Student: The target is a bacterial transposase: MSRLGRPSKYSDEFKRDAVELVFSTGRPINQVARELGLSHETLRNWVRAAKQQAEVGDGAEAEAADKDAELARLRKRVAELETEKEILRKAAAYFAQEMDR
The starting antibody Fv, with heavy (HC) and light (LC) chains each numbered sequentially, is: VH: QITLKESGPTLVKPTQTLTLTCTVSGFSLTDYMIHWIRQPPGKALEWLGVIARLGFTYYNAAFMSRLTITKDNSKNQVVLTMNNMDPVDTATYYCARNKPLSIEPAYWGQGTLVTVSS VL: DIQMTQSPSSLSASVGDRVTITCKASQDIEDDLAWYQQKPGKAPKLLIYDADTRATGVPDRFSGSGYGTDFTFTISSLQPEDIATYFCQQVYNSTHTFGQGTKLEIK

The predicted pose of the binder on its target:
């Protein structure tokens, strides 16, 4: 059995990237959904699911001033920047295809 | 500990440009958006604008012609610039950070009062 | 472009009373509405987000409801420390408009 029940036609990576696009750009959910070819309700449900998981981990937000904690944070930030770059590349590709008509 | 602190001049003359700096600590500006909100004495909150994690900006239409928000992630600073100040712009100015996976300003600075007068 | 209209603009109530404040949006904002408490001389404090979800540490007497254009904020039993101005805010579009506020006082 999958953790999510029945299979989705969208990968977990794509769902995560779509949610990240909303919060990294600050665009409204309906605009991001339109840009990605999703229904508004689909993207909103993915955002809601991500919020529920984040609430489980909410108590660990504070960052230490310790240099070891800083190193871990920097490594995580590098990984996140690579992801944001890829999200923007995908969004730009969608826009280029939509606009070339 | 998450902190935001607004700094800049407390007195500005009419027609001058206001520059306020929001200095943050306890989090990275690559992870969160920063709102600017103001409140004239005894009046309602006015949302001015926001800068998102990737640097996209959105402004209240009433202010967008004279308002600019920029940031420097490495300095932990977000800068509000508002041109052509007028006495009606006298207000306490706040910067604020969202919660994870939410838009709403949840962590607020103490605010700074800016008075616009001769 | 989305206007938020609060009612009433001011309100007096006694300790123990049920207090209700409403907020109307000029267009459908689904449940993308937040409520804030602001005490004199202090920055606002987020109480409710997503129309009905209490922020961490907010007492159970505070609640919100609504969807679309009409929203309600309720204090089930008013306490002396609840004297404040209350604001709603929409976060549906890329601009995040506040309501004009409701000043709550003790009779």
């Amino acid at each position: 059995m999958s953790r999510l029940g029945r299979p989705s036609k969208y990968s977990d990576e794509f769902k995560r990237d779509a949610v990240e696009l909303v919060f990294s750009t600050g665009r409204p959910i309906n605009q991001v959904a339109r840009e990605l070819g999703l229904s508004h309700e689909t993207l909103r449900n993915w955002v809601r699911a991500a919020k529920q998981q984040a609430e489980v981990g909410d108590g660990a937000e504070a960052e230490a001033a310790d240099k070891d904690a800083e190193l871990a944070r920097l490594r995580k930030r590098v990984a996140e920047l690579e992801t944001e770059k890829e999200i923007l590349r995908k969004a730009a590709a969608y826009f280029a295809q939509e606009m070339d008509r | 500990q998450i902190t935001l602190k607004e700094s800049g001049p407390t007195l500005v003359k009419p027609t001058q440009t206001l520059t306020l700096t929001c200095t943050v600590s306890g989090f990275s500006l690559t992870d969160y958006m920063i709102h600017w909100i103001r409140q004239p004495p005894g009046k309602a909150l006015e949302w001015l604008g926001v800068i998102a994690r990737l640097g996209f900006t959105y402004y209240n239409a009433a202010f967008m012609s004279r308002l600019t928000i920029t940031k420097d992630n490495s300095k932990n600073q977000v800068v509000l610039t508002m041109n052509n100040m007028d006495p009606v712009d006298t207000a306490t100015y706040y910067c604020a950070r969202n919660k994870p996976l939410s838009i709403e300003p949840a962590y607020w600075g103490q605010g700074t009062l800016v008075t616009v007068s001769s | 472009d989305i206007q938020m209209t609060q009612s009433p603009s001011s309100l007096s109530a006694s300790v123990g009373d049920r207090v209700t404040i409403t907020c109307k949006a000029s267009q459908d904002i689904e449940d993308d509405l937040a409520w804030y408490q602001q005490k004199p001389g202090k920055a606002p404090k987020l109480l409710i987000y997503d129309a009905d979800t209490r922020a961490t540490g907010v007492p159970d007497r505070f609640s919100g409801s609504g969807y679309g254009t009409d929203f309600t904020f309720t204090i089930s039993s008013l306490q002396p420390e609840d004297i404040a101005t209350y604001f709603c805010q929409q976060v549906y579009n890329s601009t995040h408009t506040f309501g004009q506020g409701t000043k709550l006082e003790i009779k």
All structures and binding effects here are predictions, not laboratory measurements.

The first round is LC Asn93 to Ile, where the asparagine grazes target Pro28. What happens?

Tutor: Computed binding goes down sharply, and the starting design remains the template. No reliable binding arrangement emerges, so contacts cannot explain the loss.

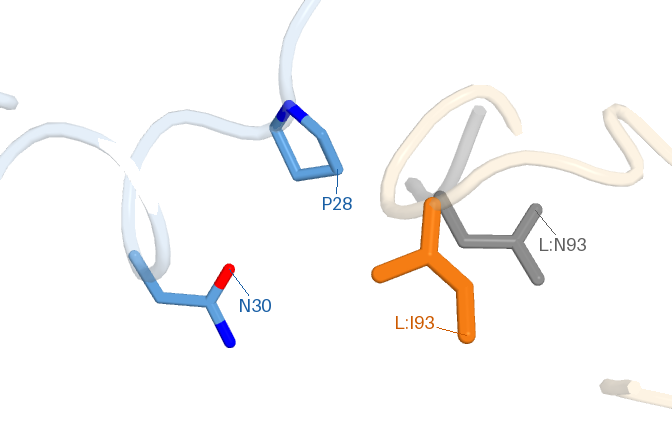
LC Asn93 to Ile near target Pro28 and Asn30, with the old side chain gray, the new one orange and target residues blue. Each close-up shows one of several predicted models, with close polar atoms joined by dashes; a bond that most other predictions lack is treated as absent in the text.

Student: What about HC Ser102 to His? The serine brushes target Phe23 and Lys51.

Tutor: Computed binding goes up, and the replacement joins the template. Histidine rests against target Lys51, probably because its ring reaches a surface that serine is too short to cover.

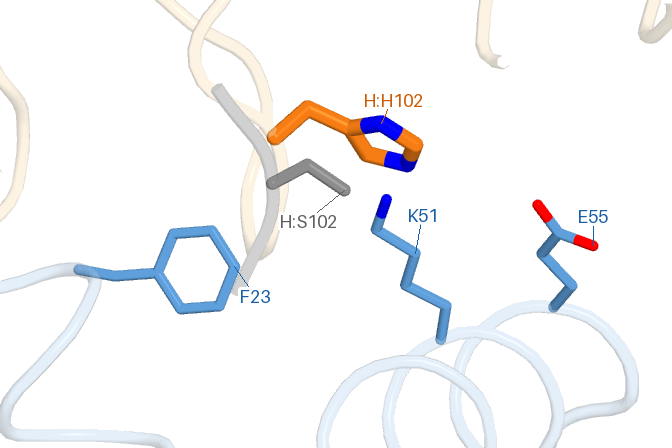
HC Ser102 to His, with target Phe23, Lys51 and Glu55.

Student: LC Ser94 sits against target Pro28. How does LC Ser94 to Met fare?

Tutor: Computed binding goes down, so serine stays. Methionine meets the same proline, and its long, flexible chain may cost entropy without gaining a partner.

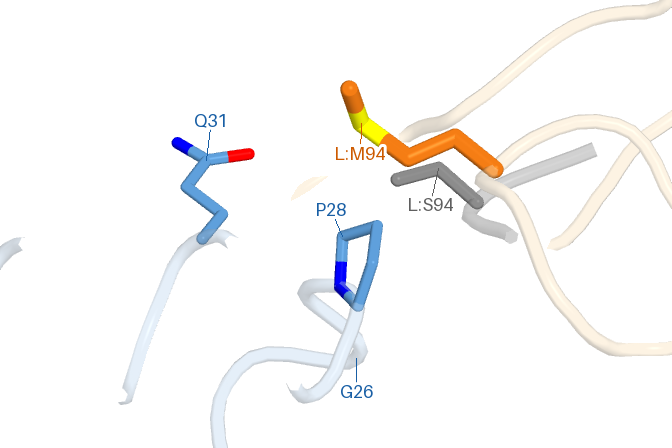
LC Ser94 to Met, with target Gly26, Pro28 and Gln31.

Student: And LC Tyr92 to Phe? The tyrosine lightly touches target Pro28 and His40.

Tutor: Computed binding holds about steady, and the template keeps tyrosine. The antibody shifts, with phenylalanine just grazing target Pro28. The hydroxyl seems to contribute little in this template.

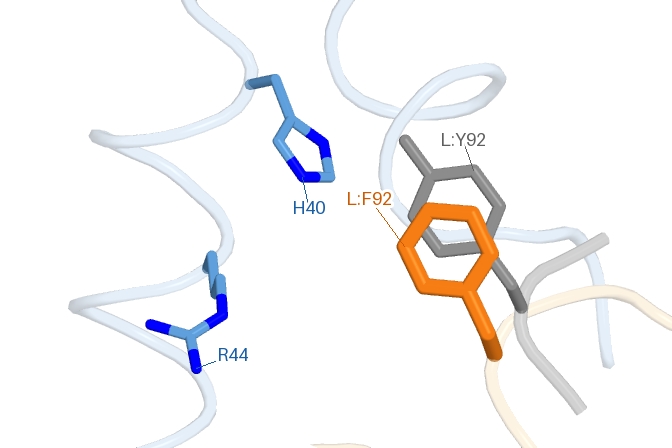
LC Tyr92 to Phe, with target His40 and Arg44.

Student: This round combines HC Met33 to Trp, HC Arg53 to Phe and HC Leu54 to Tyr. The methionine skims target Phe23 and Gly26. The other two lie against target Ser24 with backbone-to-backbone hydrogen bonds, and the arginine forms a salt bridge with target Glu20.

Tutor: Computed binding goes down steeply, and none is kept. Tryptophan contacts target Phe23 and Ser24, phenylalanine meets target Phe23 and Leu81, and tyrosine holds target Ser24. The antibody moves, gaining salt bridges elsewhere but losing the one to target Glu20, along with packing at target Thr25 and Gly26. The bulky rings may together displace the second HC binding loop.

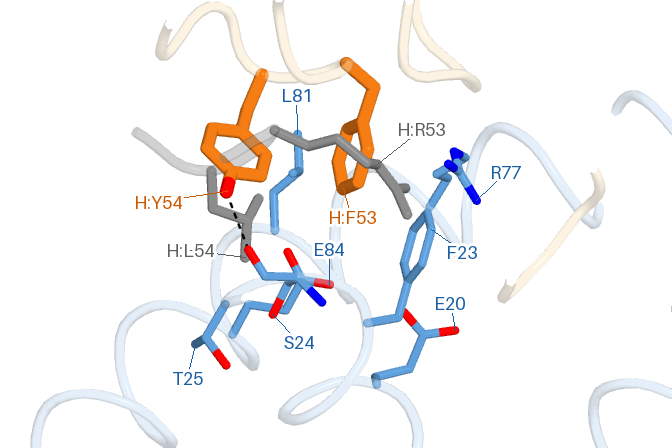
HC Arg53 to Phe and HC Leu54 to Tyr, with target Glu20, Phe23, Ser24 and Leu81.

Student: What of HC Arg53 to Ser, HC Tyr58 to Arg and LC Tyr49 to Phe? HC Arg53 holds target Glu20 and Ser24. HC Tyr58 hydrogen-bonds to the target Thr25 backbone and covers target Gly26, while LC Tyr49 hydrogen-bonds to target Glu55.

Tutor: The template stays, because computed binding goes down. In a shifted complex, serine still bonds to target Ser24 but forms no salt bridge, phenylalanine has no lasting partner, and the new arginine approaches target Arg27. Lost polar bonds and charge repulsion could both contribute.

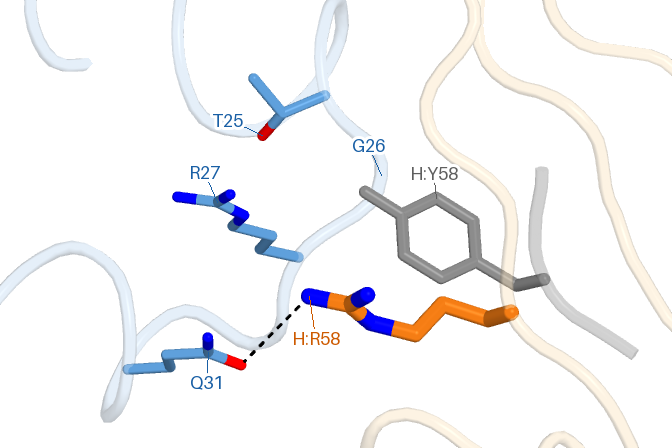
HC Tyr58 to Arg, with target Thr25, Gly26, Arg27 and Gln31.

Student: And HC Tyr58 to Arg alone, replacing that ring at target Thr25 and Gly26?

Tutor: Computed binding goes down a long way, so tyrosine remains. The antibody cannot be placed with confidence. Repulsion from target Arg27 is plausible, though why the previous combination suffers less is unclear.

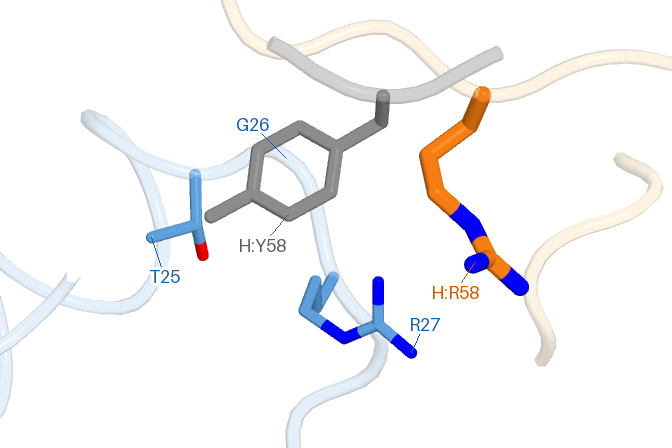
HC Tyr58 to Arg, with target Thr25, Gly26 and Arg27.

Student: HC Leu101 nestles against target Phe23, Ala50 and Lys51. What does HC Leu101 to Tyr do?

Tutor: With tyrosine, computed binding goes up, making this the template. The ring keeps those partners and adds target Val19 and Ala54, apparently covering more of a largely nonpolar patch between helices. Target Glu55 also trades its hydrogen bond with LC Tyr49 for a salt bridge with HC Lys99.

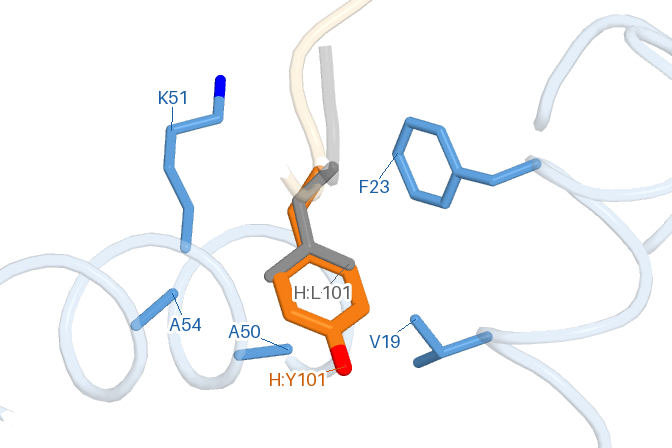
HC Leu101 to Tyr, with target Val19, Phe23, Ala50, Lys51 and Ala54.

Student: Next come HC Met33 to Asp, HC Tyr101 to Arg and LC Tyr49 to Phe. The methionine grazes target Phe23, HC Tyr101 covers that patch, and LC Tyr49 now leans on target Lys51.

Tutor: Computed binding goes down heavily, and all are discarded. Aspartate brushes target Phe23, and phenylalanine meets target Glu55. Arginine pairs with target Glu20 but gives up target Val19, Ala50 and Lys51. Putting charges beside a nonpolar patch is probably costly, though no replacement is isolated.

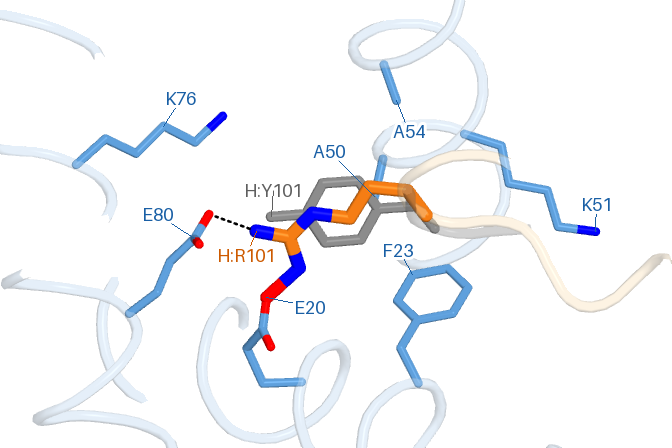
HC Tyr101 to Arg, with target Glu20, Phe23 and Ala54 and the old binder overlaid on the new pose.

Student: How about HC Tyr58 to Leu, LC Glu30 to Gln and LC Thr56 to Arg? The tyrosine holds target Thr25 and Gly26, the glutamate bonds to target His40 and Arg44, and the threonine skims target Glu55.

Tutor: There is little change in computed binding, and the template stands. Leucine only brushes target Gly26 and Arg27, glutamine hydrogen-bonds to target Arg44 in place of a salt bridge, and arginine reaches target Gly59 and Ala62. Gains may offset losses.

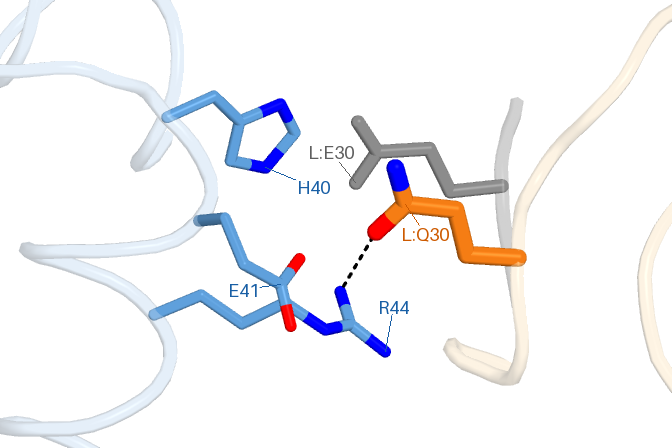
LC Glu30 to Gln, with target His40, Glu41 and Arg44.

Student: What follows from HC Tyr101 to Met, where the ring covers the patch around target Phe23?

Tutor: Computed binding goes down markedly, so tyrosine is retained. Methionine lies against the same target residues, so its contacts do not explain the drop. A broad, rigid ring may fit more snugly than a flexible chain.

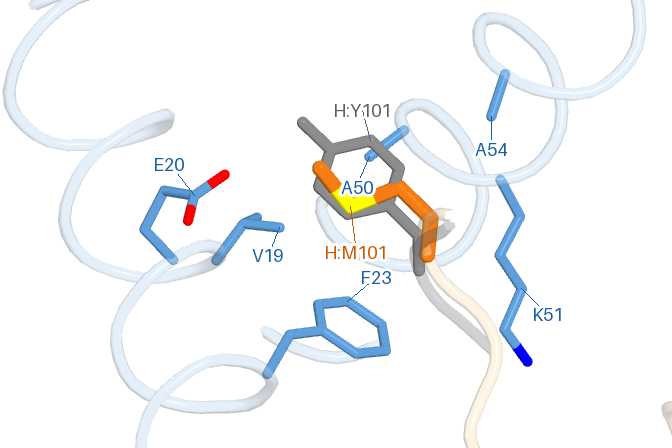
HC Tyr101 to Met, with target Val19, Phe23 and Ala50 and the old binder overlaid on the new pose.

Student: And HC Pro100 to Lys? The proline only just reaches target Ala54.

Tutor: Computed binding stays roughly level, leaving the template as it is. Lysine finds no stable partner, suggesting that this side chain matters little to the interface.

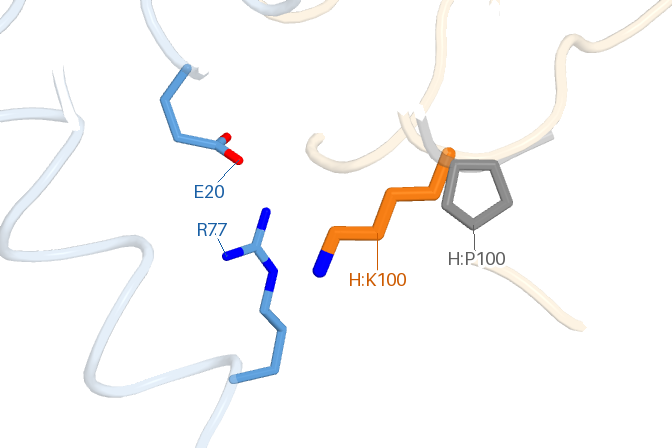
HC Pro100 to Lys, with target Glu20 and Arg77 and the old binder overlaid on the new pose.

Student: Suppose HC Pro100 to Lys comes with HC Asn98 to Pro and HC Ile103 to Phe. The old proline grazes target Ala54, the asparagine has no regular target partner, and the isoleucine rests on target Phe23.

Tutor: Computed binding goes up, and all three enter the template. Phenylalanine spreads across target Val22, Phe23 and Gly26, while the new proline has no lasting contact and lysine skims target Ala54. HC Lys99 loses its salt bridge. Wider aromatic packing is a likely reason, but proline could also stiffen the loop, so the credit belongs to the set.

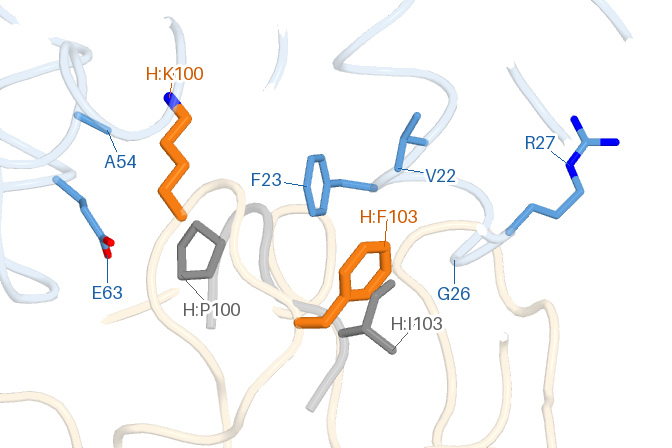
HC Ile103 to Phe and HC Pro100 to Lys, with target Val22, Phe23, Gly26 and Ala54.

Student: Now take HC Arg53 to Ser, HC Tyr101 to Leu and HC His102 to Asp. The arginine holds target Glu20 and Ser24, the tyrosine covers its patch and now hydrogen-bonds to target Glu20, and the histidine lies on target Lys51.

Tutor: Down goes computed binding, and the set is dropped. The antibody shifts, serine keeps the backbone bond to target Ser24, and aspartate pairs with target Lys51. Leucine misses target Ala54, however, and both bonds to target Glu20 vanish, probably outweighing the new salt bridge.

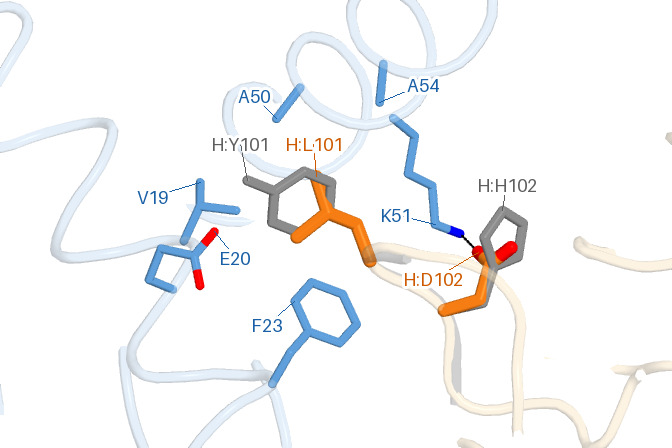
HC Tyr101 to Leu and HC His102 to Asp, with target Glu20, Lys51 and Ala54 and the old binder overlaid on the new pose.

Student: What about HC Tyr32 to Arg, LC Glu30 to Asn and LC Thr56 to Tyr? HC Tyr32 hydrogen-bonds to target Glu63, the glutamate engages target His40 and Arg44, and the threonine has no consistent target contact.

Tutor: Computed binding hardly moves, and the template is unchanged. Asparagine merely rests against target Arg44, and the other two find no lasting partner. The lost polar bonds may be worth little because water competes for them.

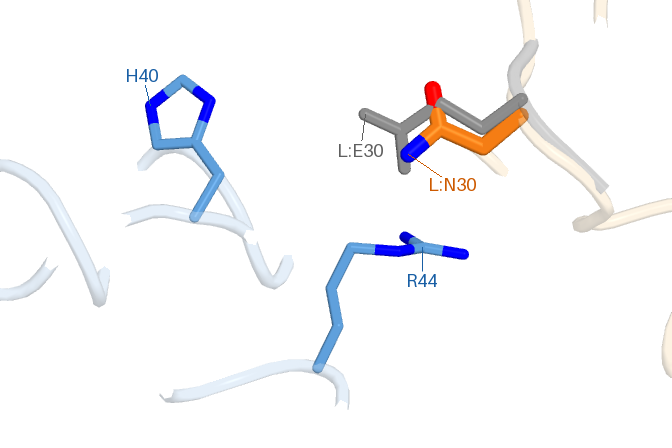
LC Glu30 to Asn, with target His40 and Arg44.

Student: Which design comes out best overall?

Tutor: The template carrying HC Asn98 to Pro, HC Pro100 to Lys, HC Leu101 to Tyr, HC Ser102 to His and HC Ile103 to Phe. Computed binding goes up greatly from the start, and the interface is confidently predicted.
Its sequence is: VH: QITLKESGPTLVKPTQTLTLTCTVSGFSLTDYMIHWIRQPPGKALEWLGVIARLGFTYYNAAFMSRLTITKDNSKNQVVLTMNNMDPVDTATYYCARPKKYHFEPAYWGQGTLVTVSS VL: DIQMTQSPSSLSASVGDRVTITCKASQDIEDDLAWYQQKPGKAPKLLIYDADTRATGVPDRFSGSGYGTDFTFTISSLQPEDIATYFCQQVYNSTHTFGQGTKLEIK

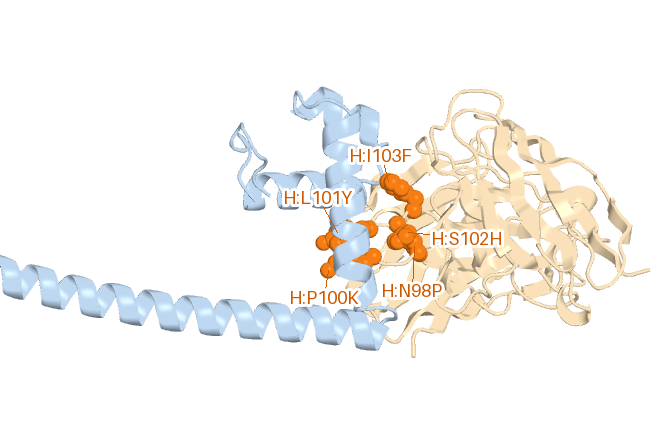
The whole final complex, with the target pale blue, the binder pale orange and side chains differing from the start as orange spheres.

Student: So what does this target want from a binder?

Tutor: The predictions favor rings in the third HC binding loop: HC Tyr101 across the patch around target Phe23, HC His102 against target Lys51, and probably HC Phe103 beside target Val22. They also favor keeping HC Arg53 paired with target Glu20, and its loop seated along target Ser24 to Gly26. Small polar residues are preferred at LC 93 and 94, while LC 30, 56 and 92 appear more tolerant.

They disfavor positive charge at HC 58 near target Arg27, several bulky replacements together around target Ser24, and swapping the HC 101 ring for a flexible chain. New salt bridges do not appear to make up for lost aromatic packing.